# Antibody Fv variants against a DUF2283 domain-containing protein

The target is a DUF2283 domain-containing protein from a Dehalococcoidia bacterium.

Target sequence: MKLEYDRKADAIYIYLSDAPYSYGRDLDKERRIDYAEDDTPIGVELLCVSEGLITDGLPNRAEIEQALSDRGIKIFA

Starting Fv, with its heavy (H:) and light (L:) chains each numbered sequentially: VH: EVQLVESGGGLVQPGGSLRLSCAASGFTISTNEMHWVRQAPGKGLEWVAYIYARVSYTSYADSVKGRFTISADTSKNTAYLQMNSLRAEDTAVYYCARQKLSELHPGGDPSTTGMDYWGQGTLVTVSS VL: DIQMTQSPSSLSASVGDRVTITCRASQSISNALAWYQQKPGKAPKLLIYSASSLQSGVPSRFSGSRSGTDFTLTISSLQPEDFATYYCQQDYSYTDTFGQGTKVEIK

In silico complex, binder last:
């Protein structure tokens, strides 16, 4: 699972699929899910990373939580 | 084949405005950092601003903050630098440059990247 | 702001010389340092990123190293095409900063 990080923007992007981008949907101010045309989740945008992340409602949640934990990123329970 | 082409430079009076464009091809600007870096005649490099359009993040050097605005039009794959209240000390060749995001690896610090592609620059002259 | 102090401001060297250029950061910047080469009338060219990683297509005579807040660019055997101005750049803070440059001239 590939994660890109911009430390200055305090933002992580998580790649879920190579399918082409079609549209995105905000879960809230800090969390967005990107989708392919067939509604397959292709990526997740997470902001305010240094304050801790909320994973509720994310696609592939268990896999995402493991990837974040492996990289030392704080997750709220 | 990554390419960056700047345009919009020219002669402008002090207090005037100018908009620079950086047309990108071979990559998507919204998923990269896009930077403006300037160089006054006979001087060194000075970072001006960057945008990470995916998350709507911008940052500016103190010398231009409040006068310059960086933006991106993802449908045209083009970054812009709107320069207002121009001063003689803004005279420079303006370069746009791409920087890829750092990948975050397990157990470690993120790797950093540099500005790996640059345009040829566009000259801005602020003079009466 | 993080200041990058580059030294020397200029140097003269002969083909085949080992050349070292130093940048000191005013505070810790981890590995967030890049080195660029610039020839007159041209855009800068990335040589080294992440303090010590060689950019693709850059000759192996270029290397970078870090000791705390001191960063070094080394050219192991100077070639005629290496006469240029070299800049370091940090991107650790939300404002990037370049060193003032080092001009490498033929002796």
């Amino acid at each position: 699972m590939k994660l890109e990080y911009d430390r200055k923007a305090d933002a992580i992007y998580i790649y879920l699929s190579d399918a082409p981008y079609s549209y995105g949907r905000d879960l809230d101010k800090e969390r967005r899910i990107d989708y392919a045309e067939d509604d397959t989740p292709i990526g997740v945008e997470l902001l305010c990373v240094s304050e801790g992340l909320i994973t509720d409602g994310l696609p592939n949640r268990a896999e995402i939580e493991q990837a974040l934990s492996d990289r030392g990123i704080k997750i709220f329970a | 084949e990554v390419q960056l082409v700047e345009s919009g430079g020219g002669l402008v009076q002090p207090g005037g405005s100018l908009r620079l464009s950086c047309a990108a091809s071979g990559f998507t600007i919204s998923t990269n950092e896009m930077h403006w870096v300037r160089q006054a005649p006979g001087k060194g490099l000075e970072w001006v601003a960057y945008i990470y359009a995916r998350v709507s993040y911008t940052s500016y050097a103190d010398s231009v903050k409040g006068r310059f605005t960086i933006s991106a039009d993802t449908s045209k794959n083009t970054a812009y630098l709107q320069m207002n209240s121009l001063r003689a000390e803004d005279t420079a060749v303006y370069y746009c440059a791409r920087q890829k995001l750092s990948e975050l690896h397990p157990g470690g610090d993120p790797s950093t990247t540099g500005m790996d592609y640059w345009g040829q620059g566009t000259l801005v002259t602020v003079s009466s | 702001d993080i200041q990058m102090t580059q030294s020397p401001s200029s140097l003269s060297a002969s083909v085949g010389d080992r050349v070292t250029i130093t940048c000191r950061a005013s505070q810790s910047i981890s590995n967030a340092l890049a080195w660029y080469q610039q020839k007159p009338g041209k855009a800068p060219k990335l040589l080294i990123y992440s303090a010590s990683s060689l950019q693709s297509g850059v000759p192996s005579r270029f290397s970078g190293s870090r000791s705390g807040t001191d960063f070094t660019l080394t050219i192991s055997s100077l070639q005629p095409e290496d006469f240029a101005t070299y800049y370091c750049q940090q991107d650790y803070s939300y404002t990037d900063t370049f060193g003032q440059g080092t001009k490498v001239e033929i002796k």

All structures and binding outcomes here are computational predictions, and none comes from an assay.

## CDR-L3 at target R7

The first variant swaps Y to T at position L:92, where the tyrosine rests against target R7 and forms a backbone hydrogen bond with it. The variant behaves in the model as a binder about equivalent to the starting design, which is retained. L:T92 only grazes R7, so the tyrosine's contacts appear dispensable.

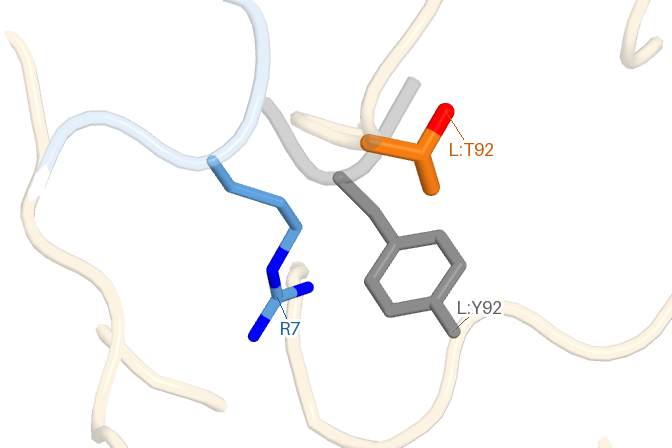
Y to T at position L:92 beside target R7, with the old side chain gray, the new one orange and the target blue. Here and below, any dashes link polar atoms that lie close in one sampled model; only those that persist from model to model count as bonds in the text.

## CDR-H3 along the target's first strand

The next variant combines E to Q at position H:103 with L to D at position H:104. H:E103 lies against target K2, while H:L104 contacts target Y5, R71 and I73 and makes backbone hydrogen bonds to target L3 and R71. If we introduce both swaps, we see far looser predicted binding, and neither is kept. No reliable bound arrangement emerges. A charge in the leucine's largely nonpolar site is a plausible cause, but the two swaps are not separated.

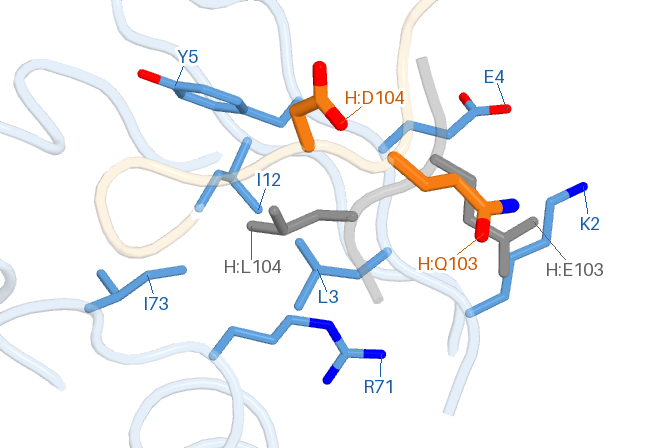
E to Q at position H:103 and L to D at position H:104, with target K2, L3, Y5, R71 and I73.

Nearby, L to V at position H:101 shortens a side chain that touches target E4 and D6. As a result, predicted affinity increases, and this becomes the best design so far. H:V101 keeps both contacts and adds target Y5. Beta-branched valine favors an extended backbone, which may help the loop lie along the target strand.

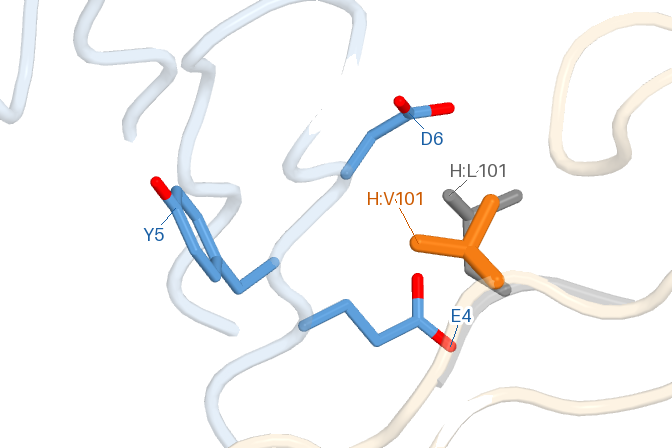
L to V at position H:101, with target E4, Y5 and D6.

## The loops around target Y5 to K8

In CDR-H1, E to Q at position H:33 neutralizes a glutamate that forms a salt bridge with target K8 and sits close to the likewise negative target D6. Relative to the best design so far, modelled binding improves, and the swap is carried forward. H:Q33 hydrogen-bonds to D6, and H:P106 gains contact with target D70. Replacing repulsion with a hydrogen bond apparently outweighs the lost salt bridge.

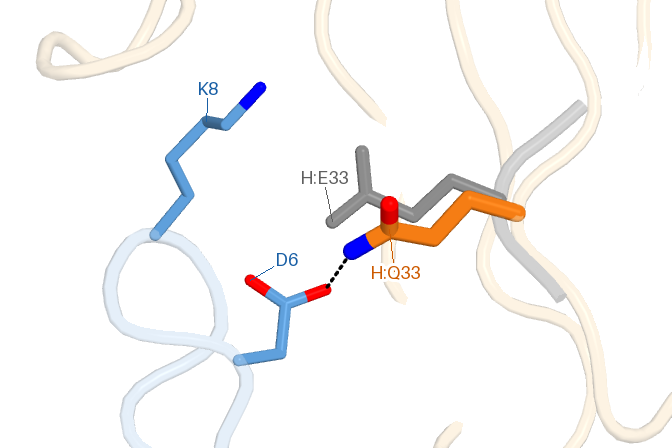
E to Q at position H:33, with target D6 and K8.

In CDR-L3, D to N at position L:91 neutralizes an aspartate that only brushes target R7 and K8. The variant is predicted to bind about as well as the best design so far and is set aside. L:N91 makes no lasting contact, suggesting that this charge is too peripheral to matter much.

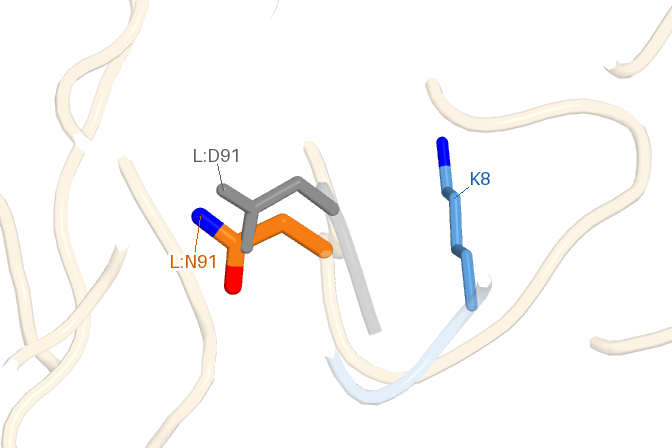
D to N at position L:91, with target K8.

Another variant pairs P to V at position H:110 with S to G at position L:93. The CDR-H3 proline has no stable target contact, and the serine skims target R7 and K8. The computed effect on binding is favorable, and both swaps join the best design so far. H:V110 now leans on target Y5, L:G93 scarcely reaches K8, and H:P106 loses its contact with target D70. Nonpolar packing against Y5 could explain the gain, although this variant alone cannot assign the credit.

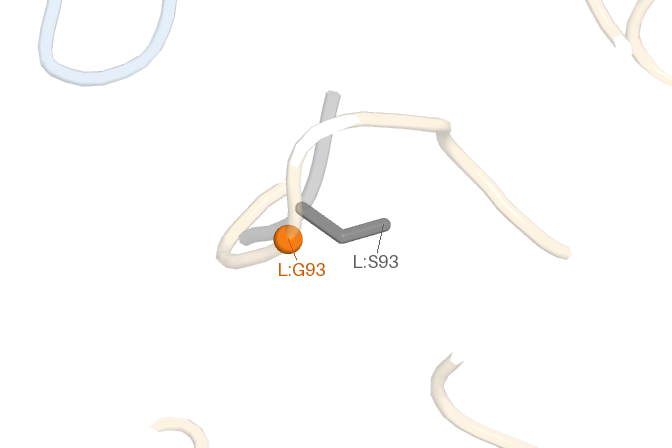
S to G at position L:93, with no target residue near enough to be drawn.

Next, Y to V at position H:50 accompanies G to Q at position H:108. The CDR-H2 tyrosine hydrogen-bonds to target D6 and lies against target K8, while the glycine lightly touches target D70 and R71. The variant behaves as a compromised binder in the prediction and is dropped.

Neither new residue holds a target contact. The hydrogen bonds from H:Y57 to the K8 backbone and from H:G107 to the D70 backbone disappear, as does the contact of H:V101 with target Y5. New contacts of H:P106 with D70, H:V110 with target R7 and the L:G93 backbone with K8 evidently do not compensate. Either swap could be responsible.

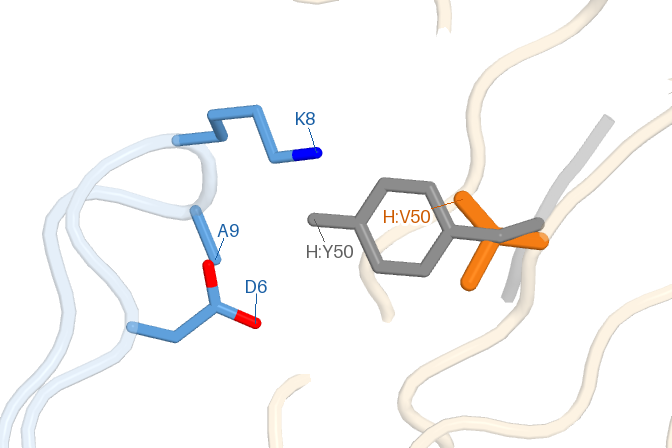
Y to V at position H:50, with target D6, K8 and A9.

## The CDR-H1 and CDR-L3 edges

S to R at position H:30 is combined with Y to Q at position L:94. The serine has no persistent target contact, and the tyrosine in the current design only grazes target K8. If we introduce the pair, we see steady predicted binding, so neither is adopted. H:R30 reaches target Y21, and L:Q94 remains at the fringe of K8. The swaps could each be neutral, or their effects could cancel.

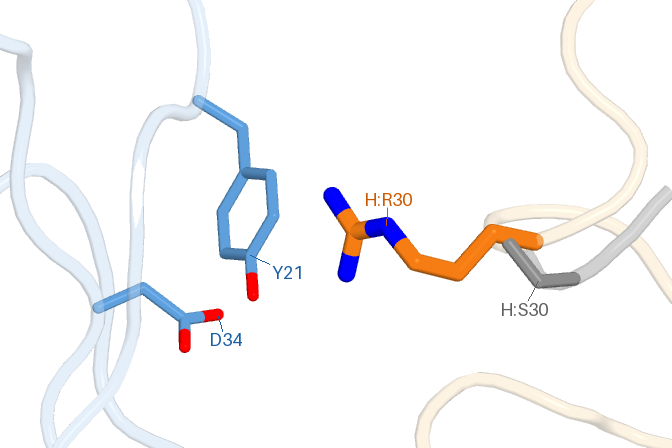
S to R at position H:30 in the paired variant, with target Y21 and D34.

S to R at position H:30 is then made alone, replacing the same uninvolved serine. Predicted affinity holds, and the swap is not kept. The arginine again settles against target Y21. This added contact brings no evident benefit, perhaps because restraining a long, flexible side chain has its own cost.

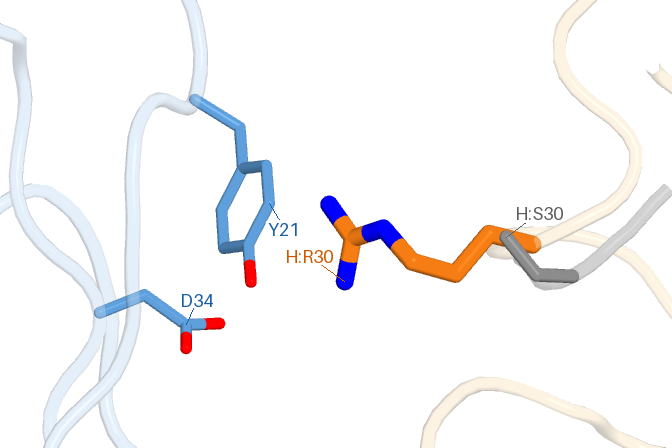
S to R at position H:30 alone, with target Y21 and D34.

Y to Q at position L:94, also made alone, removes the ring that skims target K8. Relative to the best design so far, computed binding is essentially unchanged, and the tyrosine stays. The glutamine touches K8 just as lightly. The paired result therefore appears to reflect two neutral swaps.

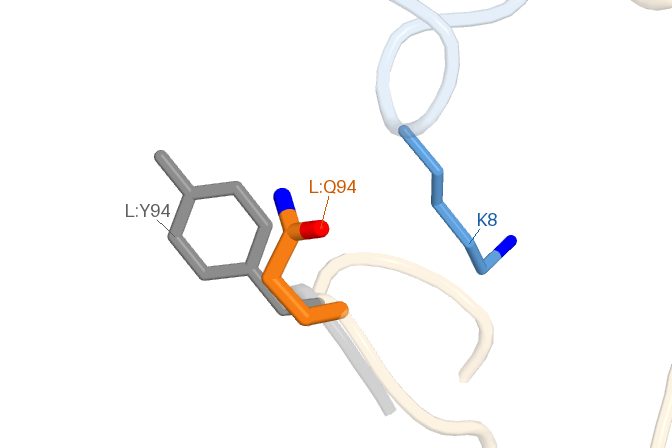
Y to Q at position L:94, with target K8.

## CDR-H2, CDR-H3 and CDR-L3 at the target strands and loop

Y to K at position H:50 replaces the tyrosine that hydrogen-bonds to target D6 and rests on target K8. This variant is predicted to bind far less avidly than the best design so far and is discarded. The model finds no dependable placement for it. Lysine might seem to complement D6, but it would also bring a positive charge near K8. Both valine and lysine lack the ring and hydroxyl, which suggests that tyrosine suits this site by serving both target residues at once.

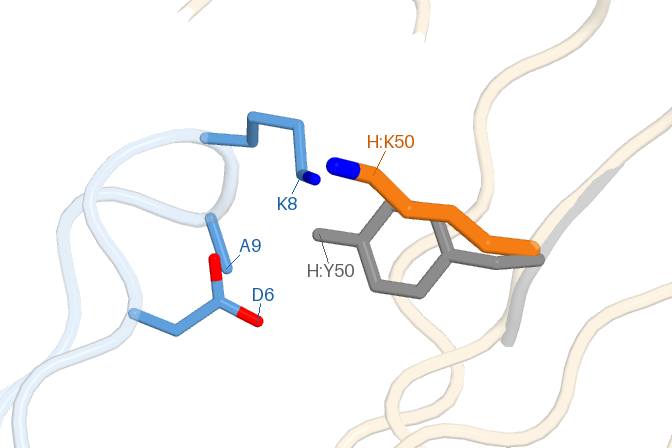
Y to K at position H:50, overlaid on the earlier design's pose, with target D6, K8 and A9.

S to R at position H:102 enlarges a residue whose backbone hydrogen-bonds to that of target Y5. The predicted effect on binding is unfavorable, and serine is retained. H:R102 preserves the hydrogen bond, but H:V110 loses contact with Y5. The bulkier side chain may disturb how the loop gathers around that tyrosine.

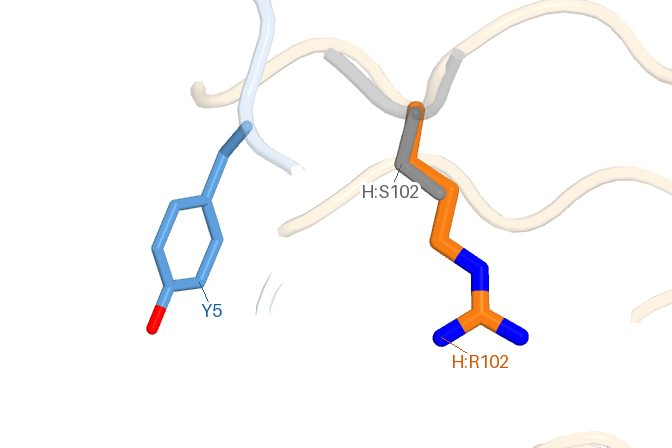
S to R at position H:102, with target Y5.

L to D at position H:104 is now paired with H to S at position H:105. The leucine nestles against target R71 and I73, with backbone hydrogen bonds to target L3 and R71, and the histidine just reaches R71. The variant behaves in the model as a severely compromised binder and is not carried forward.

The Fv shifts on the target, and neither new residue keeps a contact. H:V101 parts from target E4 and Y5, and H:S102 loses its backbone bond to Y5. Both variants containing H:D104 fare very poorly, which points to loss of the hydrophobic leucine, although that swap is never tested alone.

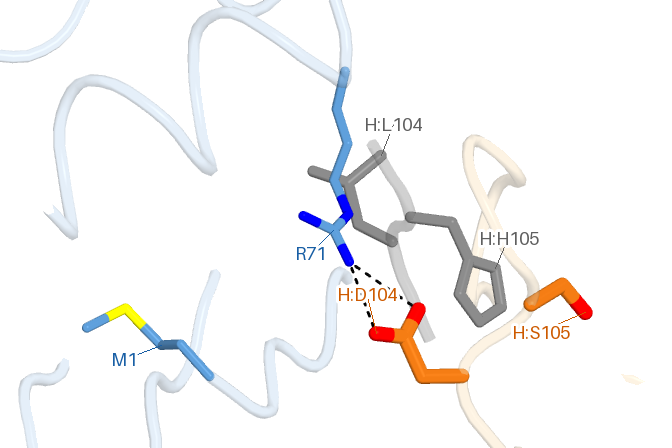
L to D at position H:104 and H to S at position H:105, with the old binder overlaid on the new pose beside target M1 and R71.

G to S at position L:93 restores the starting residue in place of a glycine that hardly meets target K8. If we introduce this reversal, predicted binding stays level, and glycine remains in the design. L:S93 only brushes target R7 and K8. The earlier paired gain therefore most likely comes from H:V110.

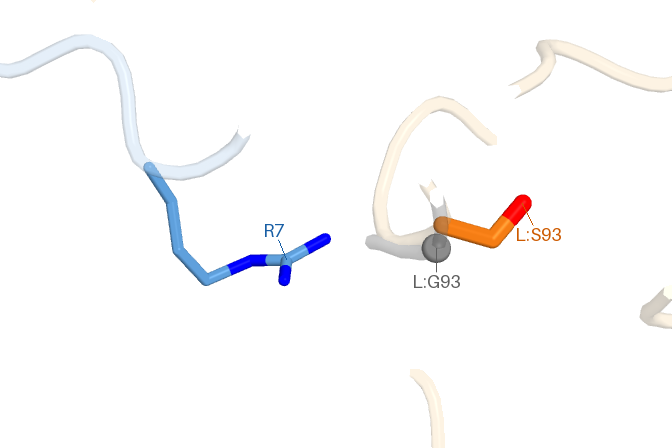
G to S at position L:93, with target R7.

In CDR-H2, V to E at position H:55 replaces a valine seated against target A11, E45 and L47. As a result, predicted affinity decreases, and valine is kept. H:E55 still touches A11 and E45 but loses L47, and H:V110 comes away from target Y5. Repulsion from the nearby E45 and reduced nonpolar packing are the likely reasons.

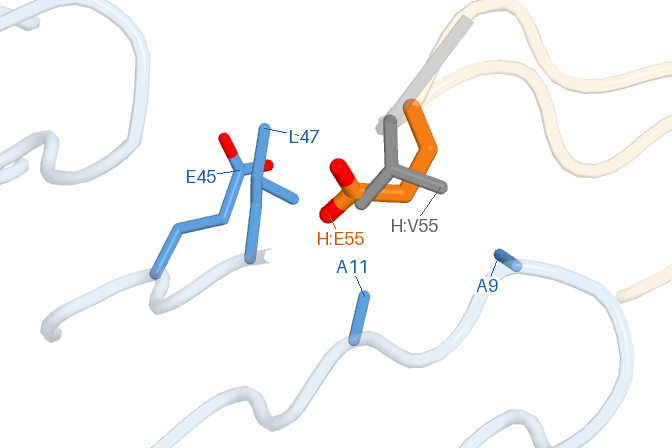
V to E at position H:55, with target A9, A11, E45 and L47.

## The whole interface

The best design overall carries E to Q at position H:33, L to V at position H:101, P to V at position H:110 and S to G at position L:93. It is predicted to bind far better than the starting Fv, and its interface is modelled with confidence.

Final sequences: VH: EVQLVESGGGLVQPGGSLRLSCAASGFTISTNQMHWVRQAPGKGLEWVAYIYARVSYTSYADSVKGRFTISADTSKNTAYLQMNSLRAEDTAVYYCARQKVSELHPGGDVSTTGMDYWGQGTLVTVSS VL: DIQMTQSPSSLSASVGDRVTITCRASQSISNALAWYQQKPGKAPKLLIYSASSLQSGVPSRFSGSRSGTDFTLTISSLQPEDFATYYCQQDYGYTDTFGQGTKVEIK

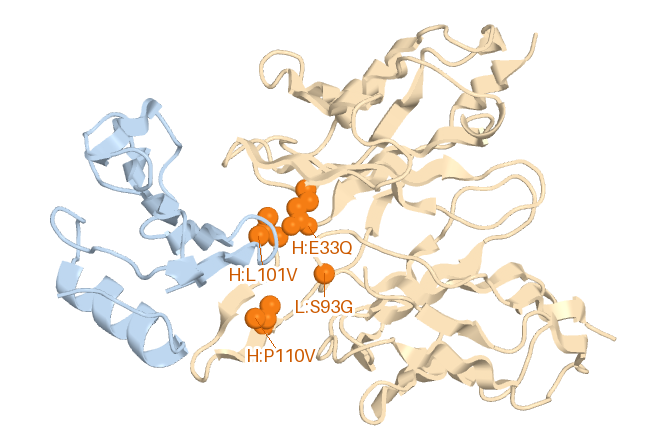
The final complex, with the target pale blue, the binder pale orange and the side chains that differ from the start as orange spheres.

The predictions favor a CDR-H3 that pairs with the target's first strand through the backbones of H:S102 and H:L104. The preferred side chains are compact valines at H:101 and H:110 against target Y5, a small residue at H:102, and probably a hydrophobic one at H:104 against target R71 and I73. Around target D6 and K8, they favor a neutral hydrogen-bonding residue at H:33 and tyrosine at H:50. Near target A11, E45 and L47, they favor a nonpolar residue at H:55. Salt bridges from H:R54 to target E4 and from L:D96 to target K8 are present in both the starting and final models, though no variant tests them.

The models disfavor negative charge facing target D6 or E45, lysine at H:50, arginine at H:102 and, by inference from paired swaps, aspartate at H:104. The swaps tried at H:30 and L:91 to L:94 leave predicted binding about the same.